Scientist: The target is a DUF2470 domain-containing protein from Prochlorococcus: MNNDHKDTLKSFASFYGDLSNPINVKMISITPKLMKLEVDGENLDIYFDHTLIDSKDAHKTLVDMANSLSSSN

The starting antibody Fv, numbered sequentially along its heavy (HC) and light (LC) chains, is: VH: EVQLQQSGPDLVKPGASVKISCKTSGYTSNYGAMHWVKQSHGKSLEWIGGISFLSGRISYNQKFKDKATMTVDKSSSTGYMELRSLTSEDSAVYYCTRPPQRMTPPNIAAYWGQGTLVTVSS VL: DIQMTQTTSSLSASLGDRVTITCSASQGIDNELNWYQQKPDGTVKLLIYYASNLQSGVPSRFSGSGSGTDYSLTISNLEPEDIATYYCQQSYTDLWTFGGGTKLEIK

Co-folded model of the target and the binder:
């Protein structure tokens, strides 16, 4: 997740965290309600639009969130 | 400024269907859900269901699963709810609501439409 | 389903009073409790989210408190525009439920 999706995590931090230039972004954890990121040494919570039911739902939700940031999806 | 503008009011006959629209303006992303709430005259607010603009995922209150159908049009930021097989018990005000724009807690009805009065005449 | 109970359906108070409206859940909801105001014309707005957070643009005379199953909304220094019905709602599950409402009247 952290190594393979670094650009996606930056986009999440930028859009959802309202951060102008996130440099170092890691995923710390995922719960059924939110994902917790570390952005340049500070915590950022990003809530899902529903309660996740399993790992497949988590993966699909993250993909959908990434696609919603793209106007050419 | 986020605004939710609903269609209506609607006067309809028993057995017919009605489709209520809720257009969002001032919302800057495809993320989030739209929820629908019923209020019969003099009664409490009752959740009908929600639909994600993100995925199209739908959750219904079991009471309404055979009565209401929700859809969204991402390109126009508009949600729809169709009520079918109308009876006098469906006469109510129907509200649409949406969460905050950012990925703050999503189960907050931060923005409300003006309500749509549906009257089912006998 | 999580049942939300507002045992007081109607409440009368005088201008300037402090008013407390209560709401209880049939199980713990981890502070995921929201308060709404419905004016007589049908207009609905969010007052308090997640038990105690004041929504932007809402007067500071409104406050929320509680935890677990028991929550309350307090209006200090009651004003004429506070004539409304107040609803609690849990968002702990994706299946929202509302309290029965408390109608506030100024005597």
């Amino acid at each position: 997740m952290n190594n393979d999706h670094k650009d996606t995590l930056k986009s999440f931090a930028s859009f959802y965290g309202d951060l102008s230039n996130p440099i170092n972004v890691k995923m710390i954890s995922i719960t059924p309600k939110l994902m917790k990121l570390e952005v340049d040494g500070e915590n950022l919570d990003i809530y899902f639009d529903h309660t996740l039911i399993d790992s497949k739902d988590a993966h699909k939700t993250l993909v959908d969130m990434a696609n919603s940031l793209s106007s050419s999806n | 400024e986020v605004q939710l503008q609903q269609s209506g009011p609607d006067l309809v006959k028993p057995g017919a269907s009605v489709k209520i629209s809720c257009k969002t303006s001032g919302y800057t992303s495809n993320y989030g859900a739209m929820h629908w709430v019923k209020q019969s005259h003099g009664k409490s607010l009752e959740w009908i269901g929600g639909i994600s603009f993100l995925s199209g995922r739908i959750s219904y209150n079991q009471k309404f699963k055979d009565k209401a159908t929700m859809t969204v049009d991402k390109s126009s930021s508009t949600g729809y709810m169709e009520l079918r097989s109308l009876t006098s018990e469906d006469s109510a005000v129907y509200y649409c609501t949406r969460p905050p724009q950012r990925m703050t807690p999503p189960n907050i009805a931060a923005y409300w439409g003006q309500g749509t009065l549906v009257t089912v005449s006998s | 389903d999580i049942q939300m109970t507002q045992t007081t359906s109607s409440l009368s108070a005088s201008l300037g009073d402090r008013v407390t409206i209560t709401c209880s859940a049939s199980q713990g909801i981890d502070n995921e409790l929201n308060w709404y105001q419905q004016k007589p014309d049908g207009t609905v707005k969010l007052l308090i989210y997640y038990a105690s957070n004041l929504q932007s643009g809402v007067p500071s005379r409104f406050s929320g408190s509680g935890s677990g199953t028991d929550y309350s909304l307090t209006i200090s220094n009651l004003e004429p525009e506070d004539i409304a019905t107040y609803y609690c709602q849990q968002s702990y599950t994706d299946l929202w439920t509302f309290g029965g409402g408390t109608k506030l009247e100024i005597k």

All structures and effects on binding here are a model's predictions, not measurements.

What does LC Ser91 to Asp do?

Colleague: Affinity is expected to stay about the same. Both residues in this CDR-L3 position only graze target Lys33, so the added negative charge finds no salt bridge.

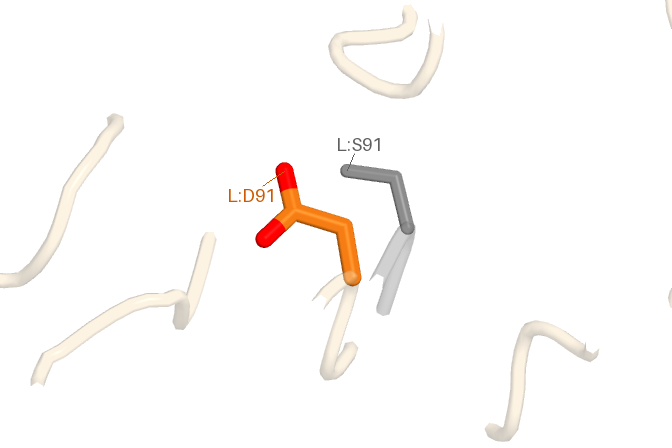
LC Ser91 to Asp, with no target residue near enough to draw; close-ups show old side chains gray, new ones orange and target residues blue. These views use one predicted model apiece and draw its polar contacts as dashes; the discussion ignores those that don't recur across predictions.

Scientist: And HC Ser52 to Arg, in CDR-H2?

Colleague: No real change is predicted. Serine hydrogen-bonds to target Asp49, whereas arginine lies against Asp49 and His50. HC Arg57 loses its own contact with His50, so gains and losses may cancel.

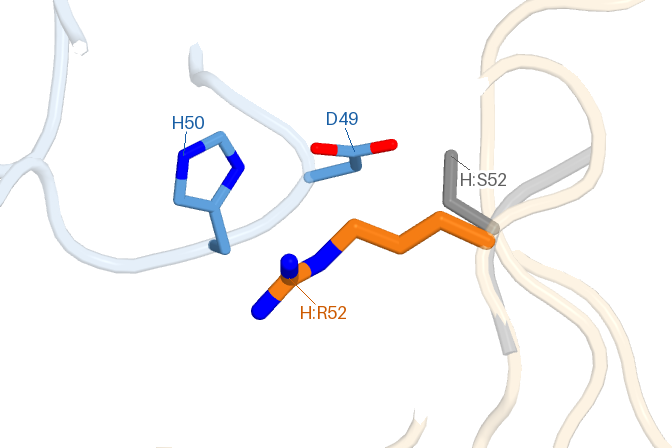
HC Ser52 to Arg, beside target Asp49 and His50.

Scientist: What about HC Met103 to Gln, in CDR-H3?

Colleague: Predicted affinity holds steady. Methionine skims target Tyr16, Asp45 and Tyr47, while glutamine's amide hydrogen-bonds to the Gly17 backbone. Meanwhile, HC Arg102 loses its bond to the backbone of target Phe15.

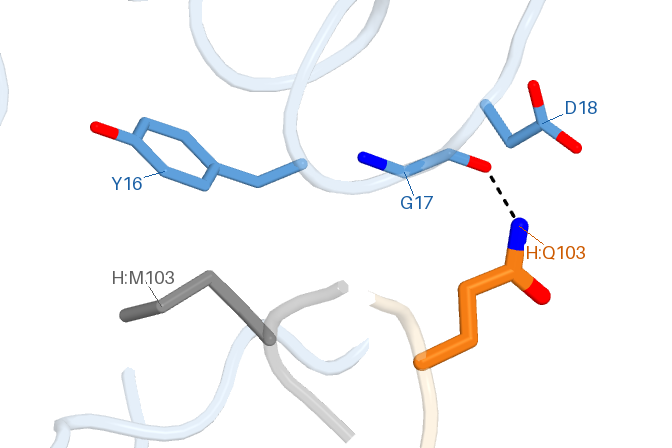
HC Met103 to Gln, near target Tyr16, Gly17 and Asp18.

Scientist: How does HC Ser55 to Asn fare?

Colleague: It is expected to leave affinity much as it is. Serine hardly reaches target Lys60 and Asp64, and the longer asparagine hydrogen-bonds to Asp64. Other bonds shuffle, with HC Ser52 letting go of target Asp49.

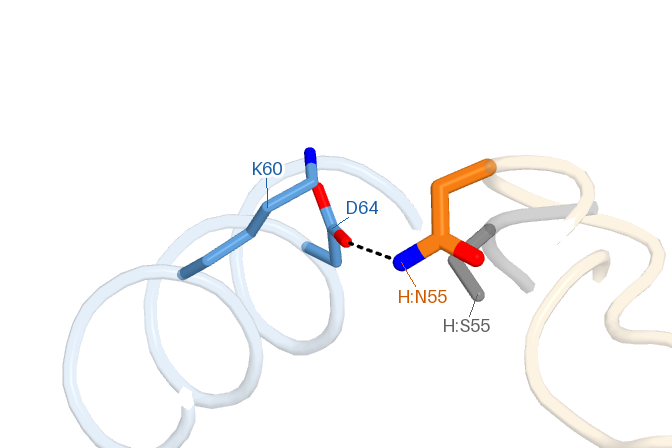
HC Ser55 to Asn, beside target Lys60 and Asp64.

Scientist: Suppose we change HC Tyr31 to Phe, in CDR-H1?

Colleague: Expected affinity is similar, with some doubt. Tyrosine rests against target Tyr16 and Met65 and hydrogen-bonds to the backbone of Tyr47 and Asp49. Phenylalanine lacks the hydroxyl, but this variant's placement is too uncertain to read its contacts.

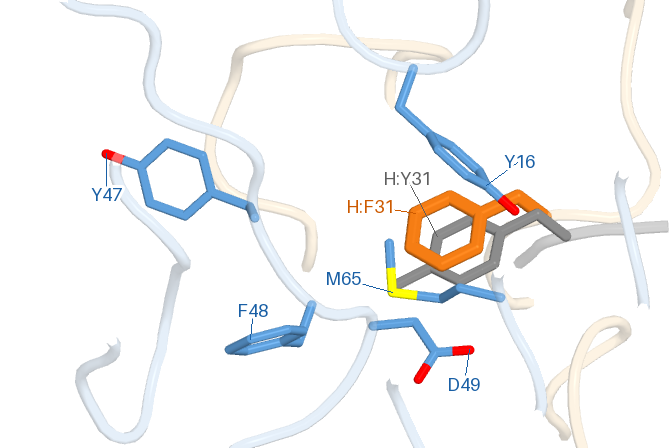
HC Tyr31 to Phe, among target Tyr16, Tyr47, Phe48, Asp49 and Met65.

Scientist: And HC Met103 to Leu?

Colleague: The prediction is essentially unchanged. Leucine settles against target Gly17, replacing methionine's glancing contacts. Neither a polar nor a nonpolar approach to that glycine seems to add much.

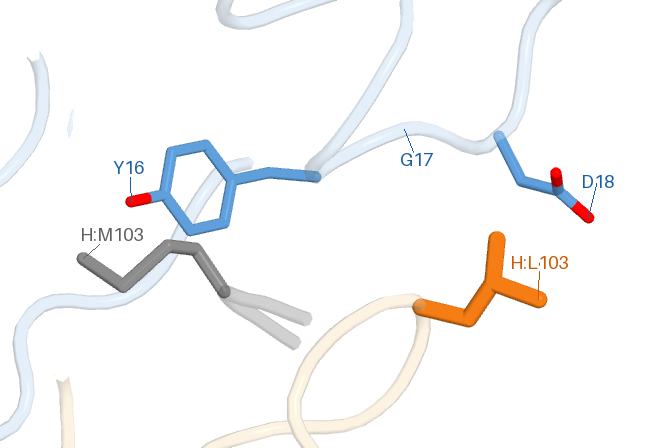
HC Met103 to Leu, near target Tyr16, Gly17 and Asp18.

Scientist: What happens with HC Pro106 to Ser?

Colleague: Affinity should be comparable, by the model. Proline lies along target Tyr47, Phe48 and Asp49, and serine trades that packing for a hydrogen bond to the Phe48 backbone, apparently an even exchange.

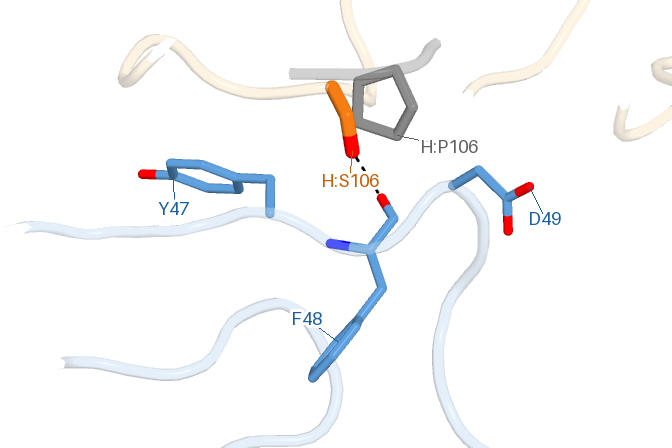
HC Pro106 to Ser, beside target Tyr47, Phe48 and Asp49.

Scientist: And HC Arg102 to Met?

Colleague: This is expected neither to enhance nor to reduce affinity. Arginine forms a salt bridge with target Asp18 and bonds to the Phe15 backbone. Methionine instead nestles against Tyr16 and Ile46, and its backbone pairs with that of Tyr47. The salt bridge looks replaceable.

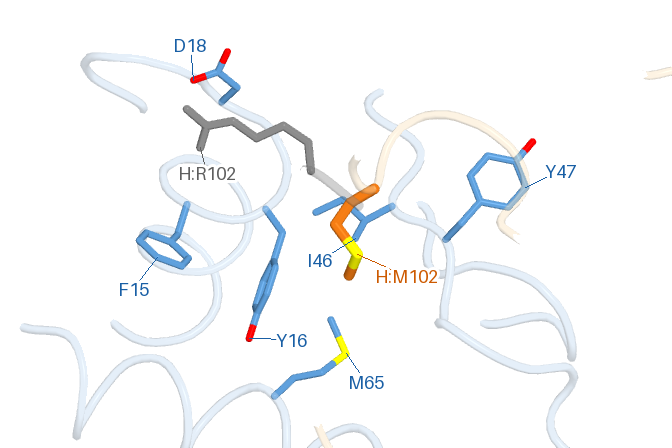
HC Arg102 to Met, with target Phe15, Tyr16, Asp18, Ile46, Tyr47 and Met65.

Scientist: What about LC Thr93 to Ala, in CDR-L3?

Colleague: That is expected to enhance affinity, and the variant becomes the working design. Neither residue keeps contact with the target. Next door, LC Asp94 gains packing against target Thr51, while LC Tyr92 loses its backbone bond to target Lys33. Removing a branched side chain may let the loop settle differently, though that is an inference.

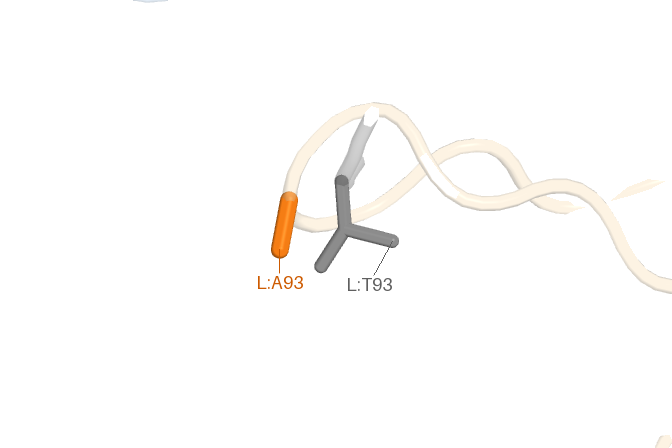
LC Thr93 to Ala, with no target residue near enough to draw.

Scientist: With that in place, what does HC Arg57 to Tyr do?

Colleague: The mutation is expected to reduce affinity. Arginine lies against target His50, and with tyrosine the model cannot place the antibody reliably. A rigid, neutral ring may be a poor substitute for a flexible cation near target Asp57.

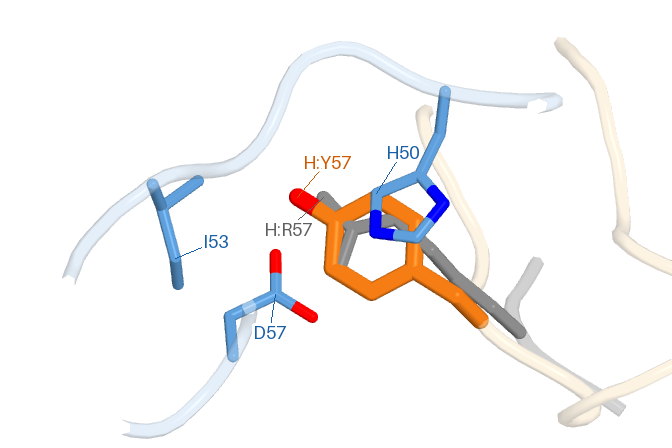
HC Arg57 to Tyr, near target His50, Ile53 and Asp57.

Scientist: And LC Asp94 to His?

Colleague: Reduced affinity is expected. Aspartate sits against target His50 and Thr51, hydrogen-bonding to both the side chain and backbone of Thr51. The histidine variant has no dependable binding geometry; its bulkier ring may be unable to reproduce those bonds.

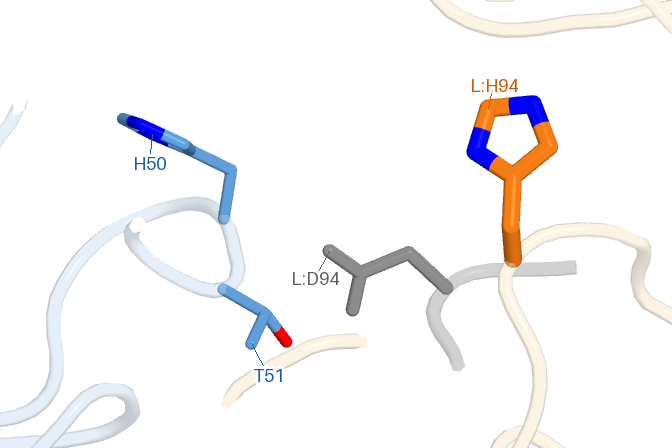
LC Asp94 to His, beside target His50 and Thr51.

Scientist: What if we go smaller, LC Asp94 to Gly?

Colleague: This is also expected to reduce affinity, and the pose is again uncertain. Glycine has no side chain to offer target Thr51. Since both larger and smaller residues do worse, aspartate's hydrogen bonding probably matters more than size alone.

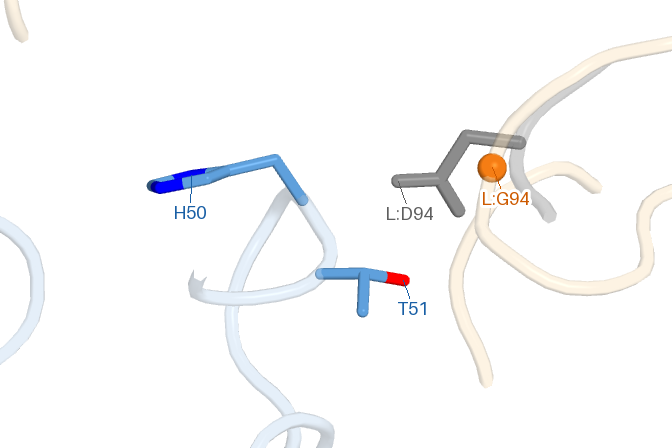
LC Asp94 to Gly, beside target His50 and Thr51.

Scientist: How about HC Ser29 to Tyr?

Colleague: Little difference in affinity is predicted. Serine already touches target Phe15, and the aromatic ring meets that same residue without finding another partner.

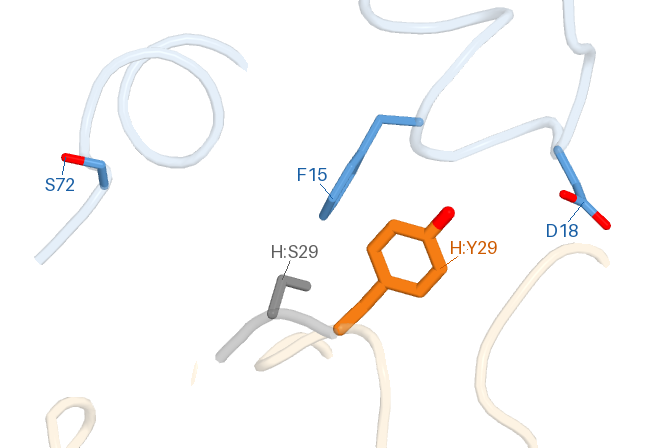
HC Ser29 to Tyr, near target Phe15, Asp18 and Ser72.

Scientist: And HC Tyr31 to Trp?

Colleague: Expected affinity stays level. In the working design, tyrosine leans on target Tyr16, and tryptophan extends this to Phe48 and Asp49. The site seems to accept various aromatic rings without rewarding size.

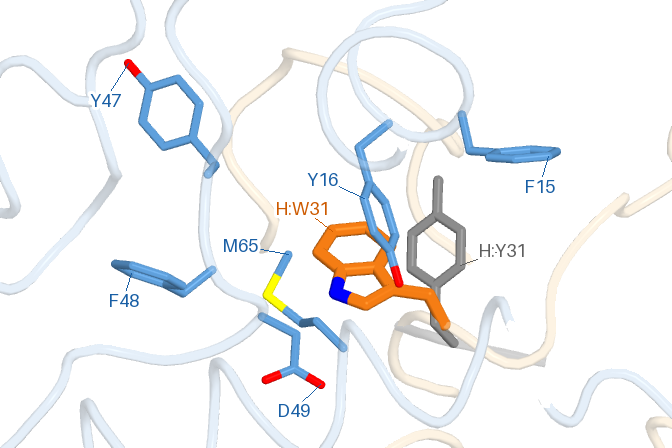
HC Tyr31 to Trp, among target Phe15, Tyr16, Tyr47, Phe48, Asp49 and Met65.

Scientist: What does HC Pro105 to Lys do?

Colleague: It is expected to enhance affinity greatly, so it joins LC Ala93 in the working design. Proline rests on target Tyr47, which lysine only brushes, but the antibody shifts. HC Tyr31 now bonds to the target Phe15 backbone, HC Leu54 meets target Ser68, and HC Ser55 meets target Asp64. HC Ser29 and HC Met103 give up some packing. Removing proline's constraint may free CDR-H3 to allow this fit, since lysine itself contacts so little.

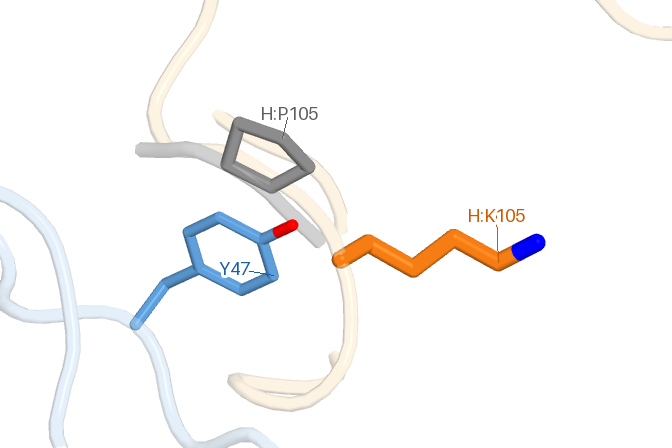
HC Pro105 to Lys, beside target Tyr47.

Scientist: From there, what about LC Ala93 to Ser?

Colleague: No appreciable change is expected, so alanine stays. It grazes target Lys33 and Thr51, while serine makes no lasting contact. LC Asp94 regains hydrogen bonds to Thr51, but HC Tyr31 loses its Phe15 bond and HC Arg57 loses a salt bridge to target Asp57.

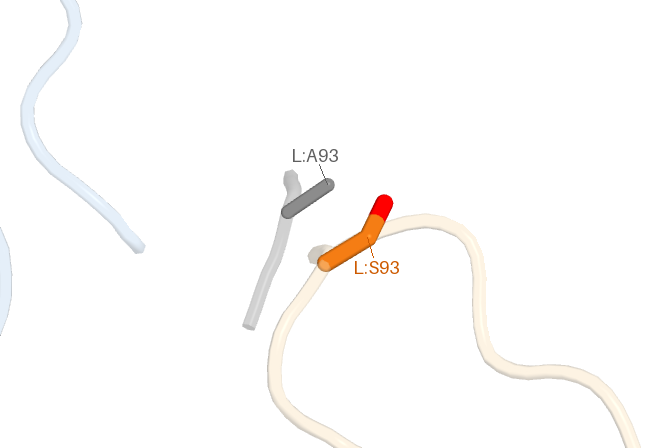
LC Ala93 to Ser, with no target residue near enough to draw.

Scientist: And HC Ala33 to Tyr, in CDR-H1?

Colleague: That one is expected to reduce affinity. Alanine scarcely meets target Asp49, whereas tyrosine presses against Asp49 and His50. HC Tyr31 switches its backbone partner from target Phe15 to Asp49, and HC Leu54 and HC Ser55 lose contact with target Met65 and Asp64, respectively. The ring may wedge CDR-H2 away from that helix.

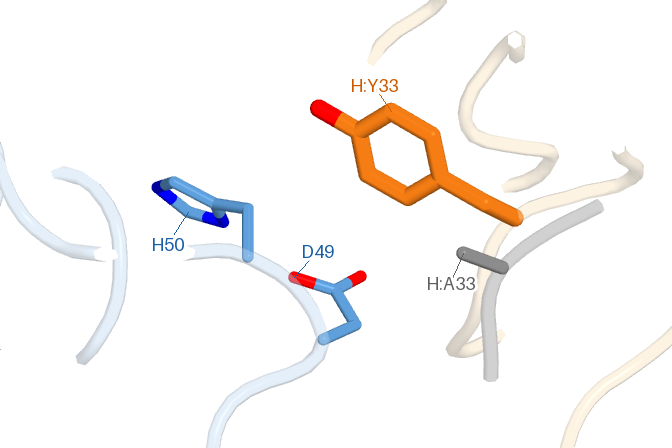
HC Ala33 to Tyr, beside target Asp49 and His50.

Scientist: What about HC Arg102 to Glu?

Colleague: The charge reversal is expected to enhance affinity, and it is kept. Arginine's salt bridge with target Asp18 disappears, and glutamate has no steady partner, but HC Met103 gains packing against target Ile46. Releasing Asp18 may let the loop reposition. Methionine also drops that bridge, in an earlier design and without benefit, so the contacts explain this only partly.

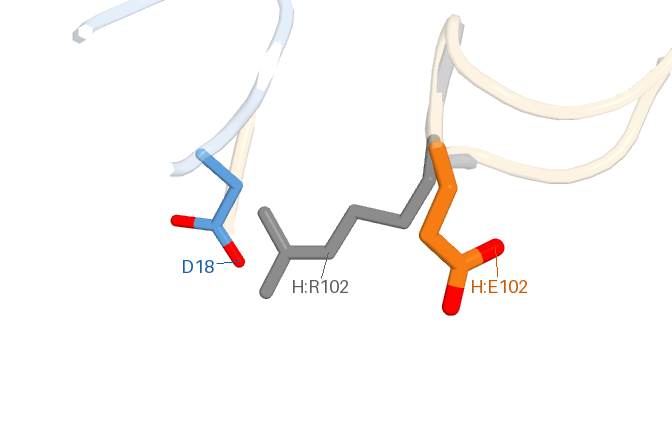
HC Arg102 to Glu, near target Asp18.

Scientist: Which design comes out best overall?

Colleague: The one combining LC Thr93 to Ala, HC Pro105 to Lys and HC Arg102 to Glu. It is expected to enhance affinity greatly over the start, with moderate confidence in the modelled interface.

Its sequence is: VH: EVQLQQSGPDLVKPGASVKISCKTSGYTSNYGAMHWVKQSHGKSLEWIGGISFLSGRISYNQKFKDKATMTVDKSSSTGYMELRSLTSEDSAVYYCTRPPQEMTKPNIAAYWGQGTLVTVSS VL: DIQMTQTTSSLSASLGDRVTITCSASQGIDNELNWYQQKPDGTVKLLIYYASNLQSGVPSRFSGSGSGTDYSLTISNLEPEDIATYYCQQSYADLWTFGGGTKLEIK

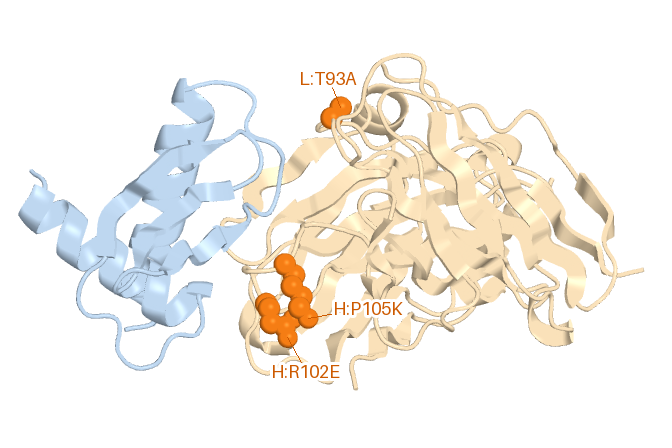
The final complex, with the target pale blue, the binder pale orange and the mutated side chains as orange spheres.

Scientist: So what does this target want from a binder?

Colleague: The predictions favor nonpolar contact around target Tyr16, from an aromatic at HC 31 and from HC Leu54 and HC Met103. The leucine also covers the helix at target Asp64, Met65 and Ser68. The methionine reaches target Ile46 and pairs backbones with Tyr47, against which HC Pro106 rests.

The target's loops take polar partners: HC Ser52 and HC Asn107 for Asp49, and LC Glu32 and the backbones of LC Ser91 and LC Tyr92 for Lys33. HC Arg57 engages target His50 and Asp57. Aspartate is preferred at LC 94, although its bonds to target Thr51 do not persist in the final model.

The predicted gains come from residues that hardly touch the target: a small side chain at LC 93, lysine replacing proline at HC 105, and glutamate at HC 102. They probably act through how their neighbors sit. The predictions argue against tyrosine at HC 33 or HC 57, against histidine or glycine at LC 94, and against assuming that an added contact means tighter binding.